# An antibody Fv against arsenate reductase

The target is a glutaredoxin-dependent arsenate reductase from Bacteroidota, an enzyme that converts arsenate to arsenite.

Target sequence: MITIYHNNRCSKSRSGLEIVENSGKPFEVKKYLEDVPSEEELKNIISLLKIEPIELVRKNEVIWKENYKGKVLSDAEIISAMIQNPKLIERPIVVNGNQAIIGRPQEKILEIL

Its site is rich in basic residues (R9, K12, R14, R58, R104), with acidic ones (E18, E21, E90, E107) among them.

Starting Fv: VH: QVQLVQSGAEVKKPGASVKVSCKASGYTFKYYDSHWVRQAPGQGLEYMGWIFLSDGDTNYAQKFQGRVTMTRDTSISTVYMEVRRLRSDDTAVYYCATSSIFLDVWGQGTLVTVSS VL: DIVMTQSPSSLSASVGDRVTITCRASQNVDDDLHWYQHEPGKAPKLLIYAASNLHGGVTSRFSGSGSGTDFTLTISTLQPEDFATYYCLQDYDDPPTFGGGTKVDIK

This is the structural model for those sequences.
């Protein structure tokens, strides 16, 4: 089962959704701005992505620059920031079983389909 | 492969509206979004907005907010872009394009001339 | 909106010249930067996507480099068919925005 964490206001997320749709494989769409991931879910996503939590943050967001930029933050604090402000989460994220990828560029999604 | 065919050139008076169509072929309609870009005479390319064909959601560049409406008709694989309250500075060639990967497929362009 | 500043706005060059065009973003756009060629009377044509990837069917005379805020399009050996206007486009955040364009004219 493929899950795409999607924001329709993002061109890369729309392109990623198109790639998943064109695969012909079963998938679900999670609009993470409306249905915010739990802390456990986000930790699992980060683990599958094999990145540090800070690498998932959209650092150019106003929320980040005004409230978090320049501070020394633990991994837990970074994860909490994304849960409280889901616009901070980089997108799209595609999960397929035990594999995950950030679809940037969107062609990388093909690697895990 | 996707091909995009736009409706023909239009001449309009100030204050009128124009509705340009963009028909997709060679691709399943629900699998692309449509982007609209224009170029006025002597000017560069100007991004207008997009419509996602799967759900009909739209987003417009701020300059066009309130004057532009994009709609879709999934039964005929067609997107429409309407500009209301036309002014002479809306004279331009209007393009539709796909963004599945990188805006790599473009329509042929539609000249809209706004003159009294 | 993210502002894309291209330079130069125009240049004159001869067949065989190496041409370099730059694009600077007002904020980080990662590698979400694309280059287009536009000839009057034709639709724009994608040349380079994601900063450095040559689009299929595009001659290898074109190359792109850069990331973050500073990007470069290079034409290694200018040919007669390359006299056109070139645009960068970012799609990092909505709305996507074009640079102002660079017109490459025959000298």
């Amino acid at each position: 089962m493929i899950t795409i964490y999607h924001n329709n206001r993002c061109s890369k997320s729309r392109s990623g959704l198109e790639i998943v749709e064109n695969s012909g494989k079963p998938f679900e769409v999670k609009k993470y701005l409306e249905d915010v991931p739990s802390e456990e879910e986000l930790k699992n996503i980060i683990s599958l992505l094999k990145i540090e939590p800070i690498e998932l943050v959209r650092k150019n967001e106003v929320i980040w620059k005004e409230n978090y930029k320049g501070k020394v933050l633990s991994d837990a604090e970074i994860i909490s920031a994304m849960i409280q402000n889901p616009k901070l989460i980089e997108r799209p994220i595609v999960v397929n079983g035990n594999q995950a990828i950030i679809g940037r560029p969107q062609e990388k999604i093909l690697e895990i389909l | 492969q996707v091909q995009l065919v736009q409706s023909g050139a239009e001449v309009k008076k100030p204050g009128a509206s124009v509705k340009v169509s963009c028909k997709a072929s060679g691709y399943t309609f629900k699998y692309y979004d449509s982007h609209w870009v224009r170029q006025a005479p002597g000017q560069g390319l100007e991004y207008m907005g997009w419509i996602f064909l799967s759900d009909g959601d739209t987003n417009y560049a701020q300059k066009f907010q309130g004057r532009v409406t994009m709609t879709r008709d999934t039964s005929i694989s067609t997107v429409y872009m309407e500009v209301r309250r036309l002014r002479s500075d809306d004279t331009a060639v209007y393009y539709c394009a796909t963004s599945s990967i990188f805006l790599d497929v473009w329509g042929q362009g539609t000249l809209v001339t706004v003159s009294s | 909106d993210i502002v894309m500043t291209q330079s130069p706005s125009s240049l004159s060059a001869s067949v065989g010249d190496r041409v370099t065009i730059t694009c600077r973003a007002s904020q980080n756009v990662d590698d979400d930067l694309h280059w287009y060629q536009h000839e009057p009377g034709k639709a724009p044509k994608l040349l380079i996507y994601a900063a450095s990837n040559l689009h299929g069917g595009v001659t290898s005379r074109f190359s792109g480099s850069g990331s973050g805020t500073d990007f470069t399009l290079t034409i290694s050996t200018l040919q007669p068919e390359d006299f056109a206007t070139y645009y960068c486009l970012q799609d990092y955040d909505d709305p996507p925005t074009f640079g102002g364009g660079t017109k490459v004219d025959i000298k």

Binder residues carry VH or VL and are numbered sequentially along each chain; all others belong to the target. Every structure and binding effect here is predicted from modelled interfaces, not measured. Each mutant is built on and compared with the template, the best design so far.

## The edges near E107 and E90

We begin with VH F102L + VL Y49G. VH F102, in CDR-H3, grazes Q106 and E107, and framework residue VL Y49 grazes E107. The pair makes the Fv a poorer predicted binder. No reliable pose emerges, though losing both rings may leave this edge underfilled.

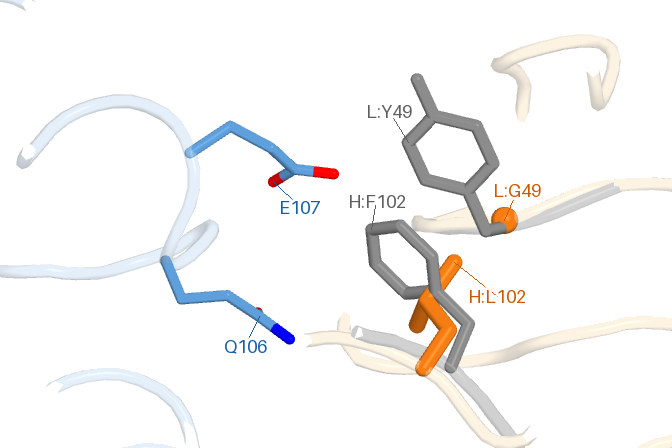
VH F102L + VL Y49G near Q106 and E107, with the mutant laid onto the earlier pose, old side chains gray, new ones orange and target residues blue. Here and below, any dashes link polar atoms that lie close in one sampled model; the text goes by what most predictions agree on, which may be fewer bonds.

In VH F29A + VL D30R, the CDR-H1 phenylalanine has no steady contact, while the CDR-L1 aspartate lies near the like-charged E90. The modelled Fv becomes stickier and is our new template. VL R30 forms a salt bridge with E90 and a hydrogen bond to the E55 backbone, and VL Y92 gains a hydrogen bond to E90. Turning repulsion into attraction probably helps, although VH A29, now brushing E18, E21 and N22, may contribute.

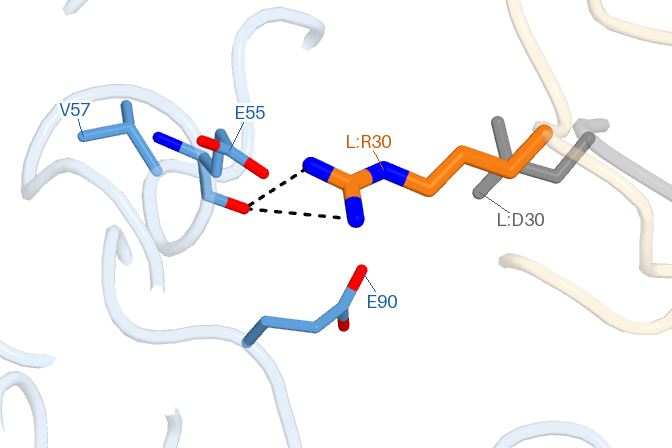
VL D30R with target E55, V57 and E90.

Next comes VH K30H + VL Y92K. VH K30 rests against E21; VL Y92, in CDR-L3, bonds to E90 and lies against R104. The predicted effect is strongly unfavorable, with no dependable pose. A lysine beside R104 may be repelled, and histidine offers E21 less positive charge.

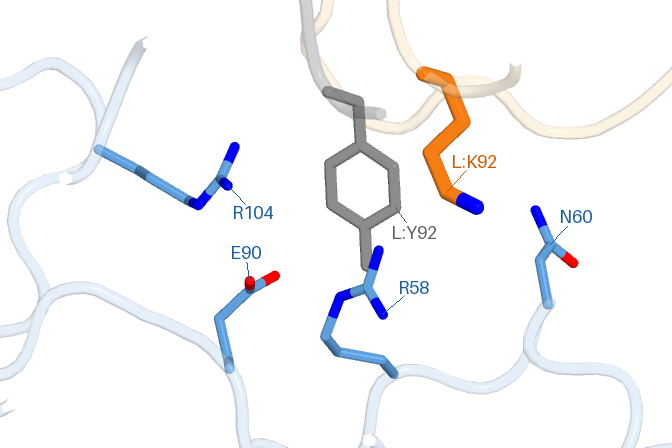
VL Y92K with target R58, N60, E90 and R104.

## The VH face near R9 and R14

VH Y31F + VH N59R replaces a tyrosine lying against L17, E18, E21 and F27, and a CDR-H2 asparagine bonded to R9. Binding is estimated to be about unchanged, so the template stays. VH F31 makes no steady contact, VH R59 puts like charge beside R9, and VH D57 loses its R9 salt bridge. The contacts do not explain this tolerance.

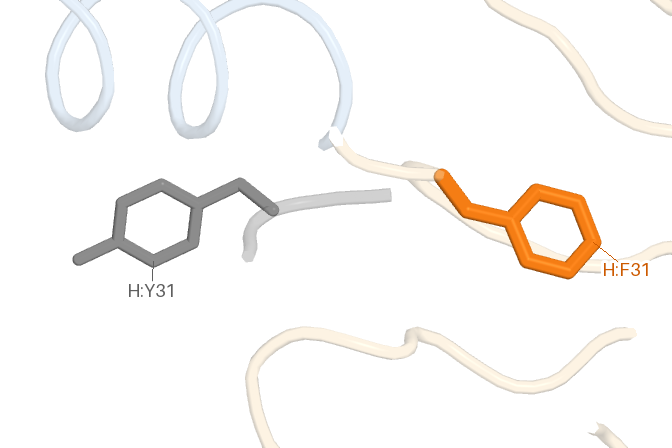
VH Y31F, with the old binder laid onto the new pose and no target residue close enough to draw.

VH Y31S + VH F52Y changes the same tyrosine, along with a CDR-H2 ring touching N8, R14 and L17. This gives a better predicted binder, and both substitutions are carried forward. VH S31 only grazes E18, VH Y52 stays against N8 and R14, and VL Q27 gains a hydrogen bond to K65. A large ring at VH 31 seems dispensable, and tyrosine may suit the polar surroundings of VH 52.

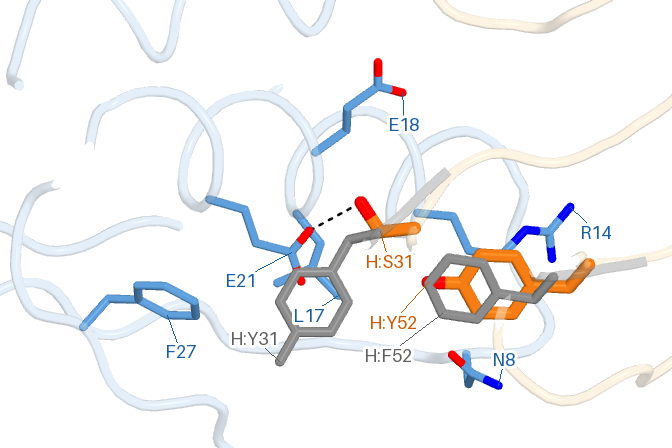
VH F52Y + VH Y31S with target N8, R14, L17, E18, E21 and F27.

## CDR-H3 and the VL loops

In VH K30T + VH S100P, the lysine now has no steady partner, and the CDR-H3 serine bonds to Q106 through its backbone. The modelled Fv is about as sticky as before, and neither substitution is kept. VH T30 also lacks a partner and VH P100 retains the bond, which may explain the tolerance, although VH S99 loses its bond to S15.

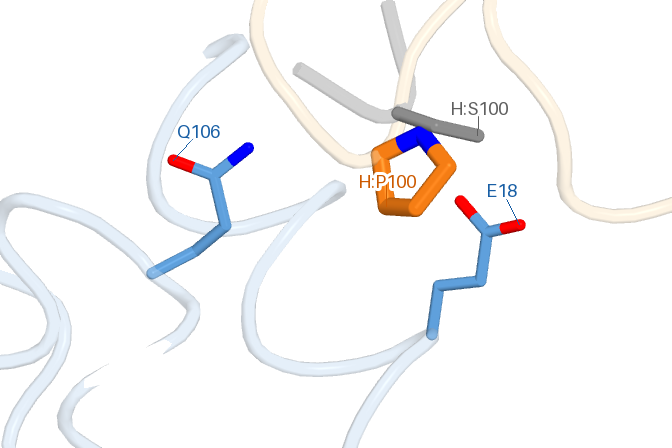
VH S100P with target E18 and Q106.

Consider VL N28D + VL R30P. The backbone of VL N28 bonds to N60, while VL R30 engages E90 and the backbone of E55 and V57. The computed verdict is unfavorable, and the template stands. VL D28 keeps its bond, but VL P30 makes no steady contact, pointing to the lost arginine as the likely cause.

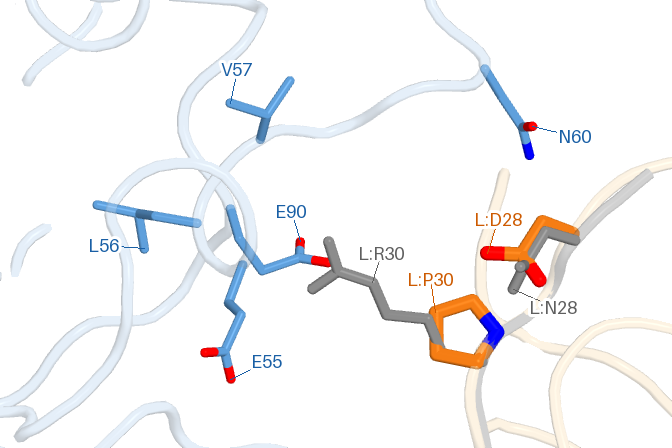
VL R30P + VL N28D with target E55, L56, V57, N60 and E90.

VH F102Y + VL D94G alters two light contacts, the phenylalanine's with S11 and Q106 and the CDR-L3 aspartate's with R9. Estimated binding hardly moves, so the pair is dropped. VH Y102 settles against Q106 and bonds to E107, while VL G94 loses touch. An added hydrogen bond need not pay, perhaps because it replaces bonds to water.

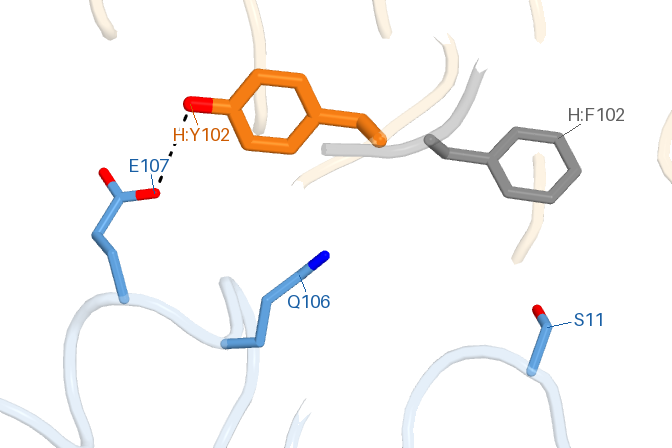
VH F102Y with target S11, Q106 and E107.

In VH Y32K + VL D94E, the CDR-H1 tyrosine has no steady contact and the aspartate again just reaches R9. The result is a better predicted binder, which becomes the template. VH K32 grazes E18 and E21, VL E94 grazes S11, and VH N59 bonds to R9. The new side chains' contacts explain little, though lysine near two glutamates may add longer-range attraction.

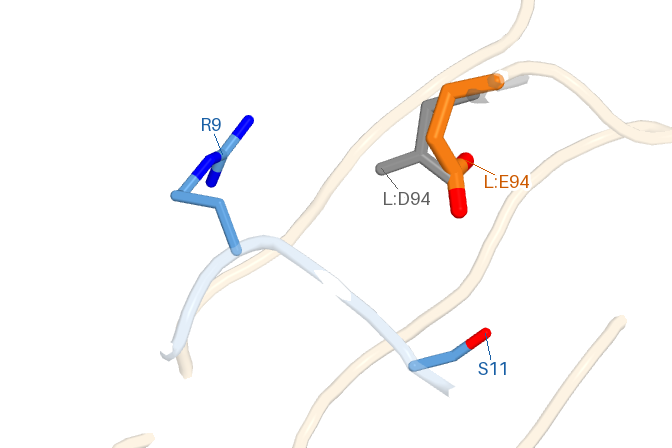
VL D94E with target R9 and S11.

## CDR-L3 and the surface around P105

VH S100P + VL Y92E changes the serine bonded to Q106 and the tyrosine bonded to E90. The modelled Fv is less sticky, and the pair is set aside. The pose shifts: VH P100 bonds to S15 and Q106, but VL E92 merely brushes N60 and R104. Glutamate is probably a poor partner for the acidic E90.

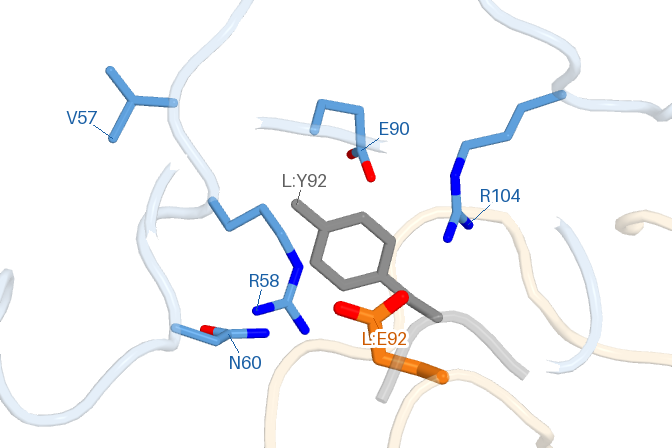
VL Y92E with target V57, R58, N60, E90 and R104.

VH S100P + VL P96F combines that serine substitution with one at a CDR-L3 proline lacking steady contacts. The prediction is strongly unfavorable. VH P100 only grazes Q106, VL F96 grazes S11, and VH T58 and VH N59 lose their bonds to R9. Since VH S100P was tolerated once, suspicion falls on the bulky phenylalanine, which may distort its loop.

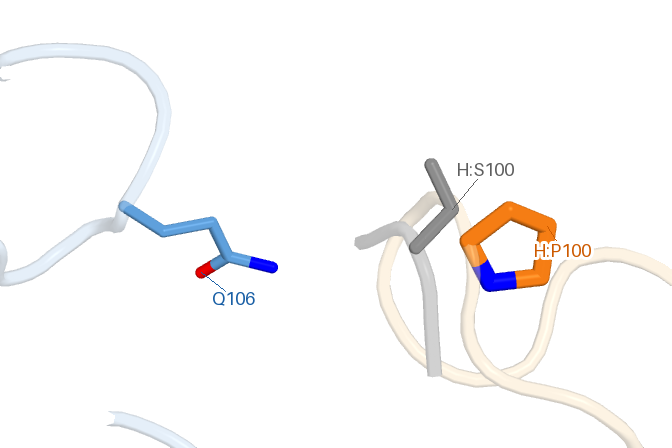
VH S100P with target Q106.

In VL N53Y + VL Y92E, the CDR-L2 asparagine has no steady partner and the tyrosine bonds to E90. Estimated binding stays about level, leaving the template in place. In a shifted pose, VL Y53 lies against P105 and VL E92 bonds to N60. These contacts may offset the lost E90 bond.

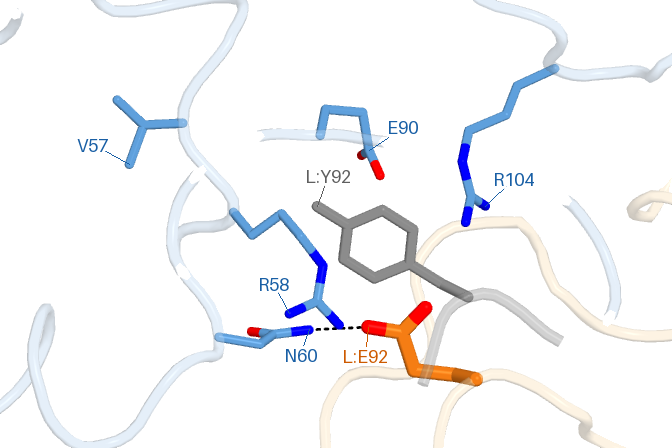
VL Y92E with target V57, R58, N60, E90 and R104.

VH I101Y + VL Y49V replaces a CDR-H3 isoleucine grazing Q106 and a tyrosine that now rests on E107 and bonds to it. The Fv is a poorer predicted binder. VH Y101 reaches E107, but VL V49 makes no steady contact. The new ring apparently does not compensate for the old one.

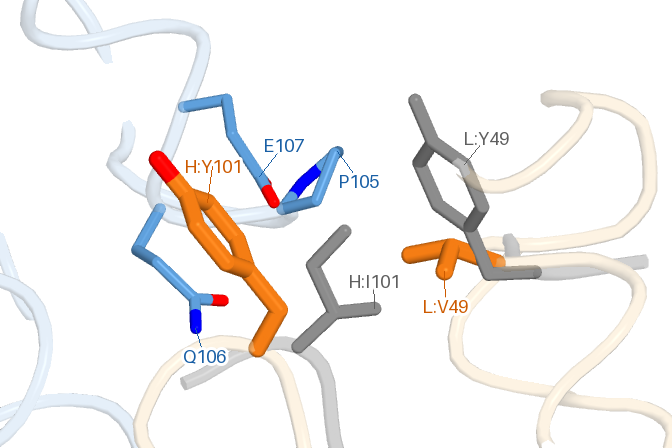
VH I101Y + VL Y49V with target P105, Q106 and E107.

With VH K32R + VL Y92E, we change the lysine near E18 and E21 and, again, the tyrosine bonded to E90. The modelled Fv is far less sticky. VH R32 gains a salt bridge with E18, but VL E92 only brushes R58 and N60, and VL R30 loses its bond to E55. Disruption around E90 may outweigh the new bridge, although the arginine could itself be costly.

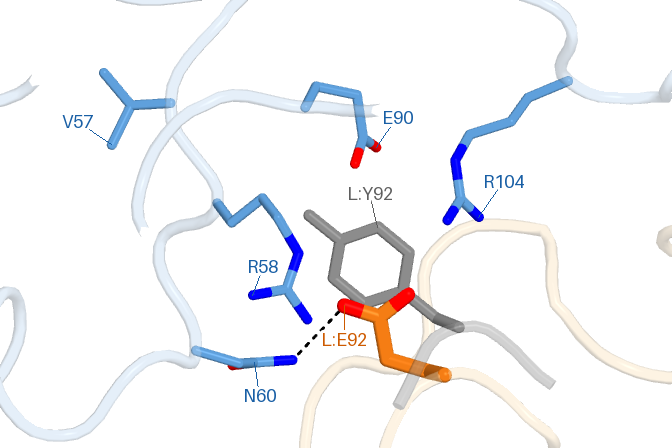
VL Y92E with target V57, R58, N60, E90 and R104.

## Contacts with the basic residues

VH Y52K + VL Y49Q removes two tyrosines, one against N8 and R14, the other on E107. The computed effect is strongly unfavorable. VH K52 bonds to N8 and VL Q49 to E107, but VH D55 and VH N59 lose their bonds to N8 and R9. Hydrogen bonds seem not to replace ring packing, and lysine beside R14 risks repulsion.

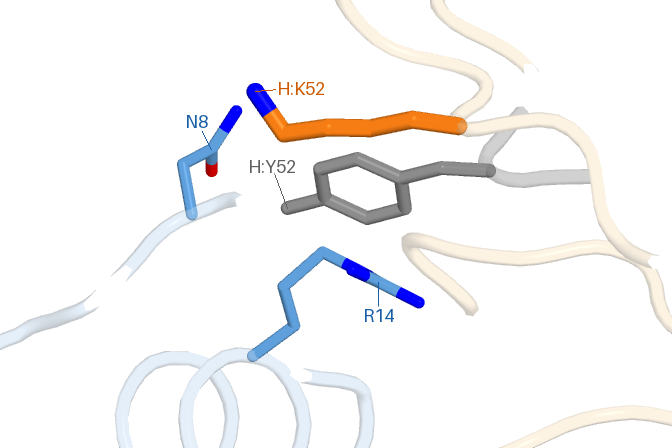
VH Y52K with target N8 and R14.

In VH F102V + VL D93Y, the phenylalanine grazes Q106, while the CDR-L3 aspartate pairs with R58 and bonds to N60. Estimated binding falls sharply, and no trustworthy pose is found. Losing the salt bridge is a plausible cause, as is removing the ring at VH 102.

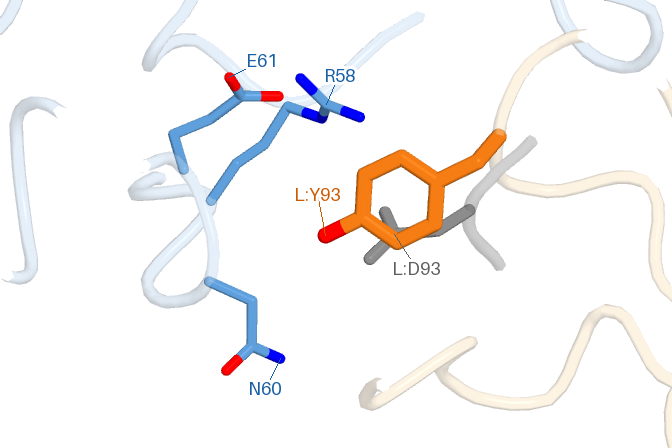
VL D93Y with target R58, N60 and E61.

VH N59Y + VL A50R replaces the asparagine bonded to R9 and a CDR-L2 alanine against P105. This makes a much poorer predicted binder. VH Y59 only grazes R9. VL R50 forms a salt bridge with E107, but VL Y49 loses its bond there and VL R30 loses those to E55 and V57. The long arginine may displace established contacts.

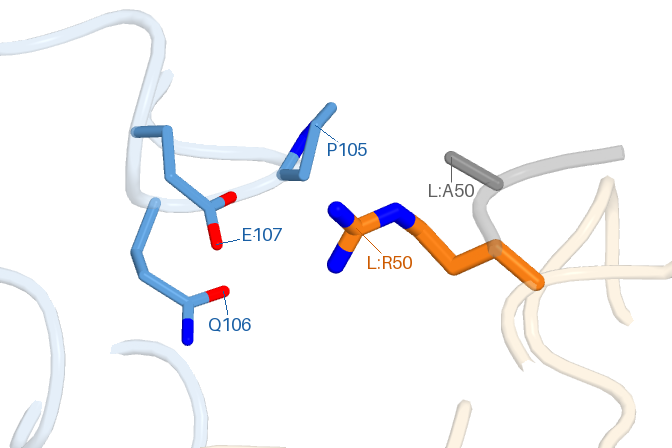
VL A50R with target P105, Q106 and E107.

VH D33S + VL D91E changes two aspartates, in CDR-H1 and CDR-L3, paired with R14 and K12 respectively. The modelled Fv is less sticky. VH S33 keeps a hydrogen bond to R14, while VL E91 retains the K12 salt bridge and adds a bond to S11. The lost charge opposite R14 is the likelier cost.

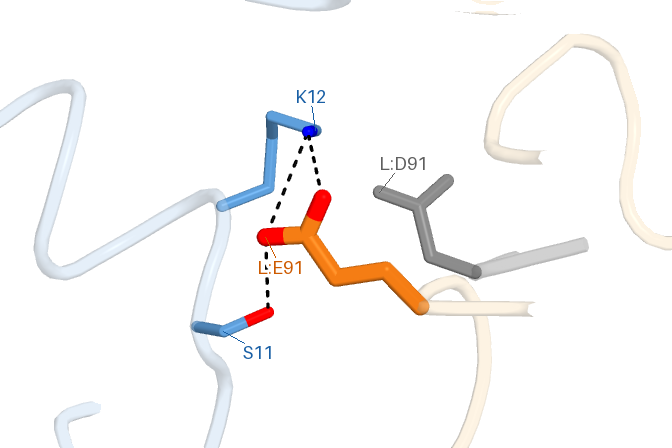
VL D91E with target S11 and K12.

## What the target wants

The best design carries VH F29A + Y31S + Y32K + F52Y and VL D30R + D94E. It has a confidently modelled interface and is predicted to bind far better than the starting Fv.

Final Fv: VH: QVQLVQSGAEVKKPGASVKVSCKASGYTAKSKDSHWVRQAPGQGLEYMGWIYLSDGDTNYAQKFQGRVTMTRDTSISTVYMEVRRLRSDDTAVYYCATSSIFLDVWGQGTLVTVSS VL: DIVMTQSPSSLSASVGDRVTITCRASQNVRDDLHWYQHEPGKAPKLLIYAASNLHGGVTSRFSGSGSGTDFTLTISTLQPEDFATYYCLQDYDEPPTFGGGTKVDIK

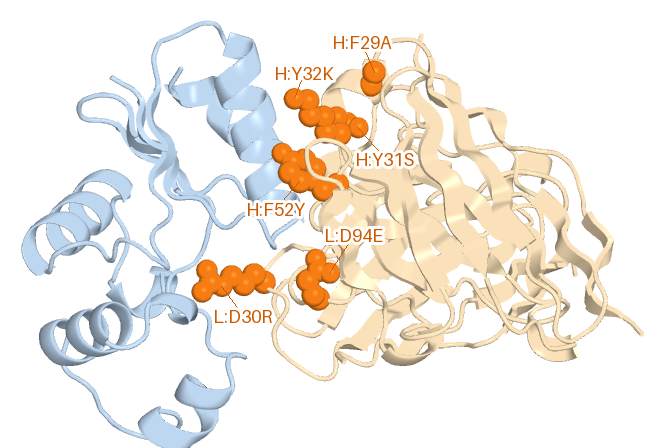
The final complex, with the target pale blue, the binder pale orange and side chains that differ from the start as orange spheres.

Because substitutions came in pairs, individual roles remain inferences. The predictions favor acids facing the basic residues: VH D33 at R14, VH D57 at R9, VL D32 at R104, VL D91 at K12 and VL D93 at R58. Opposite E90 they favor a long, positive side chain, VL R30, which also reaches the target's backbone.

They favor aromatic rings as well: VH W50 and VH Y52 against R14, VL Y49 on E107, VL Y92 bonding to E90, and probably a ring at VH 102. A small polar residue suffices at VH 31.

The predictions argue against bulk at VL 50 and VL 96, lysine at VH 52, and charge of either sign at VL 92. Above all, avoid gaining one salt bridge at the expense of the surrounding contacts.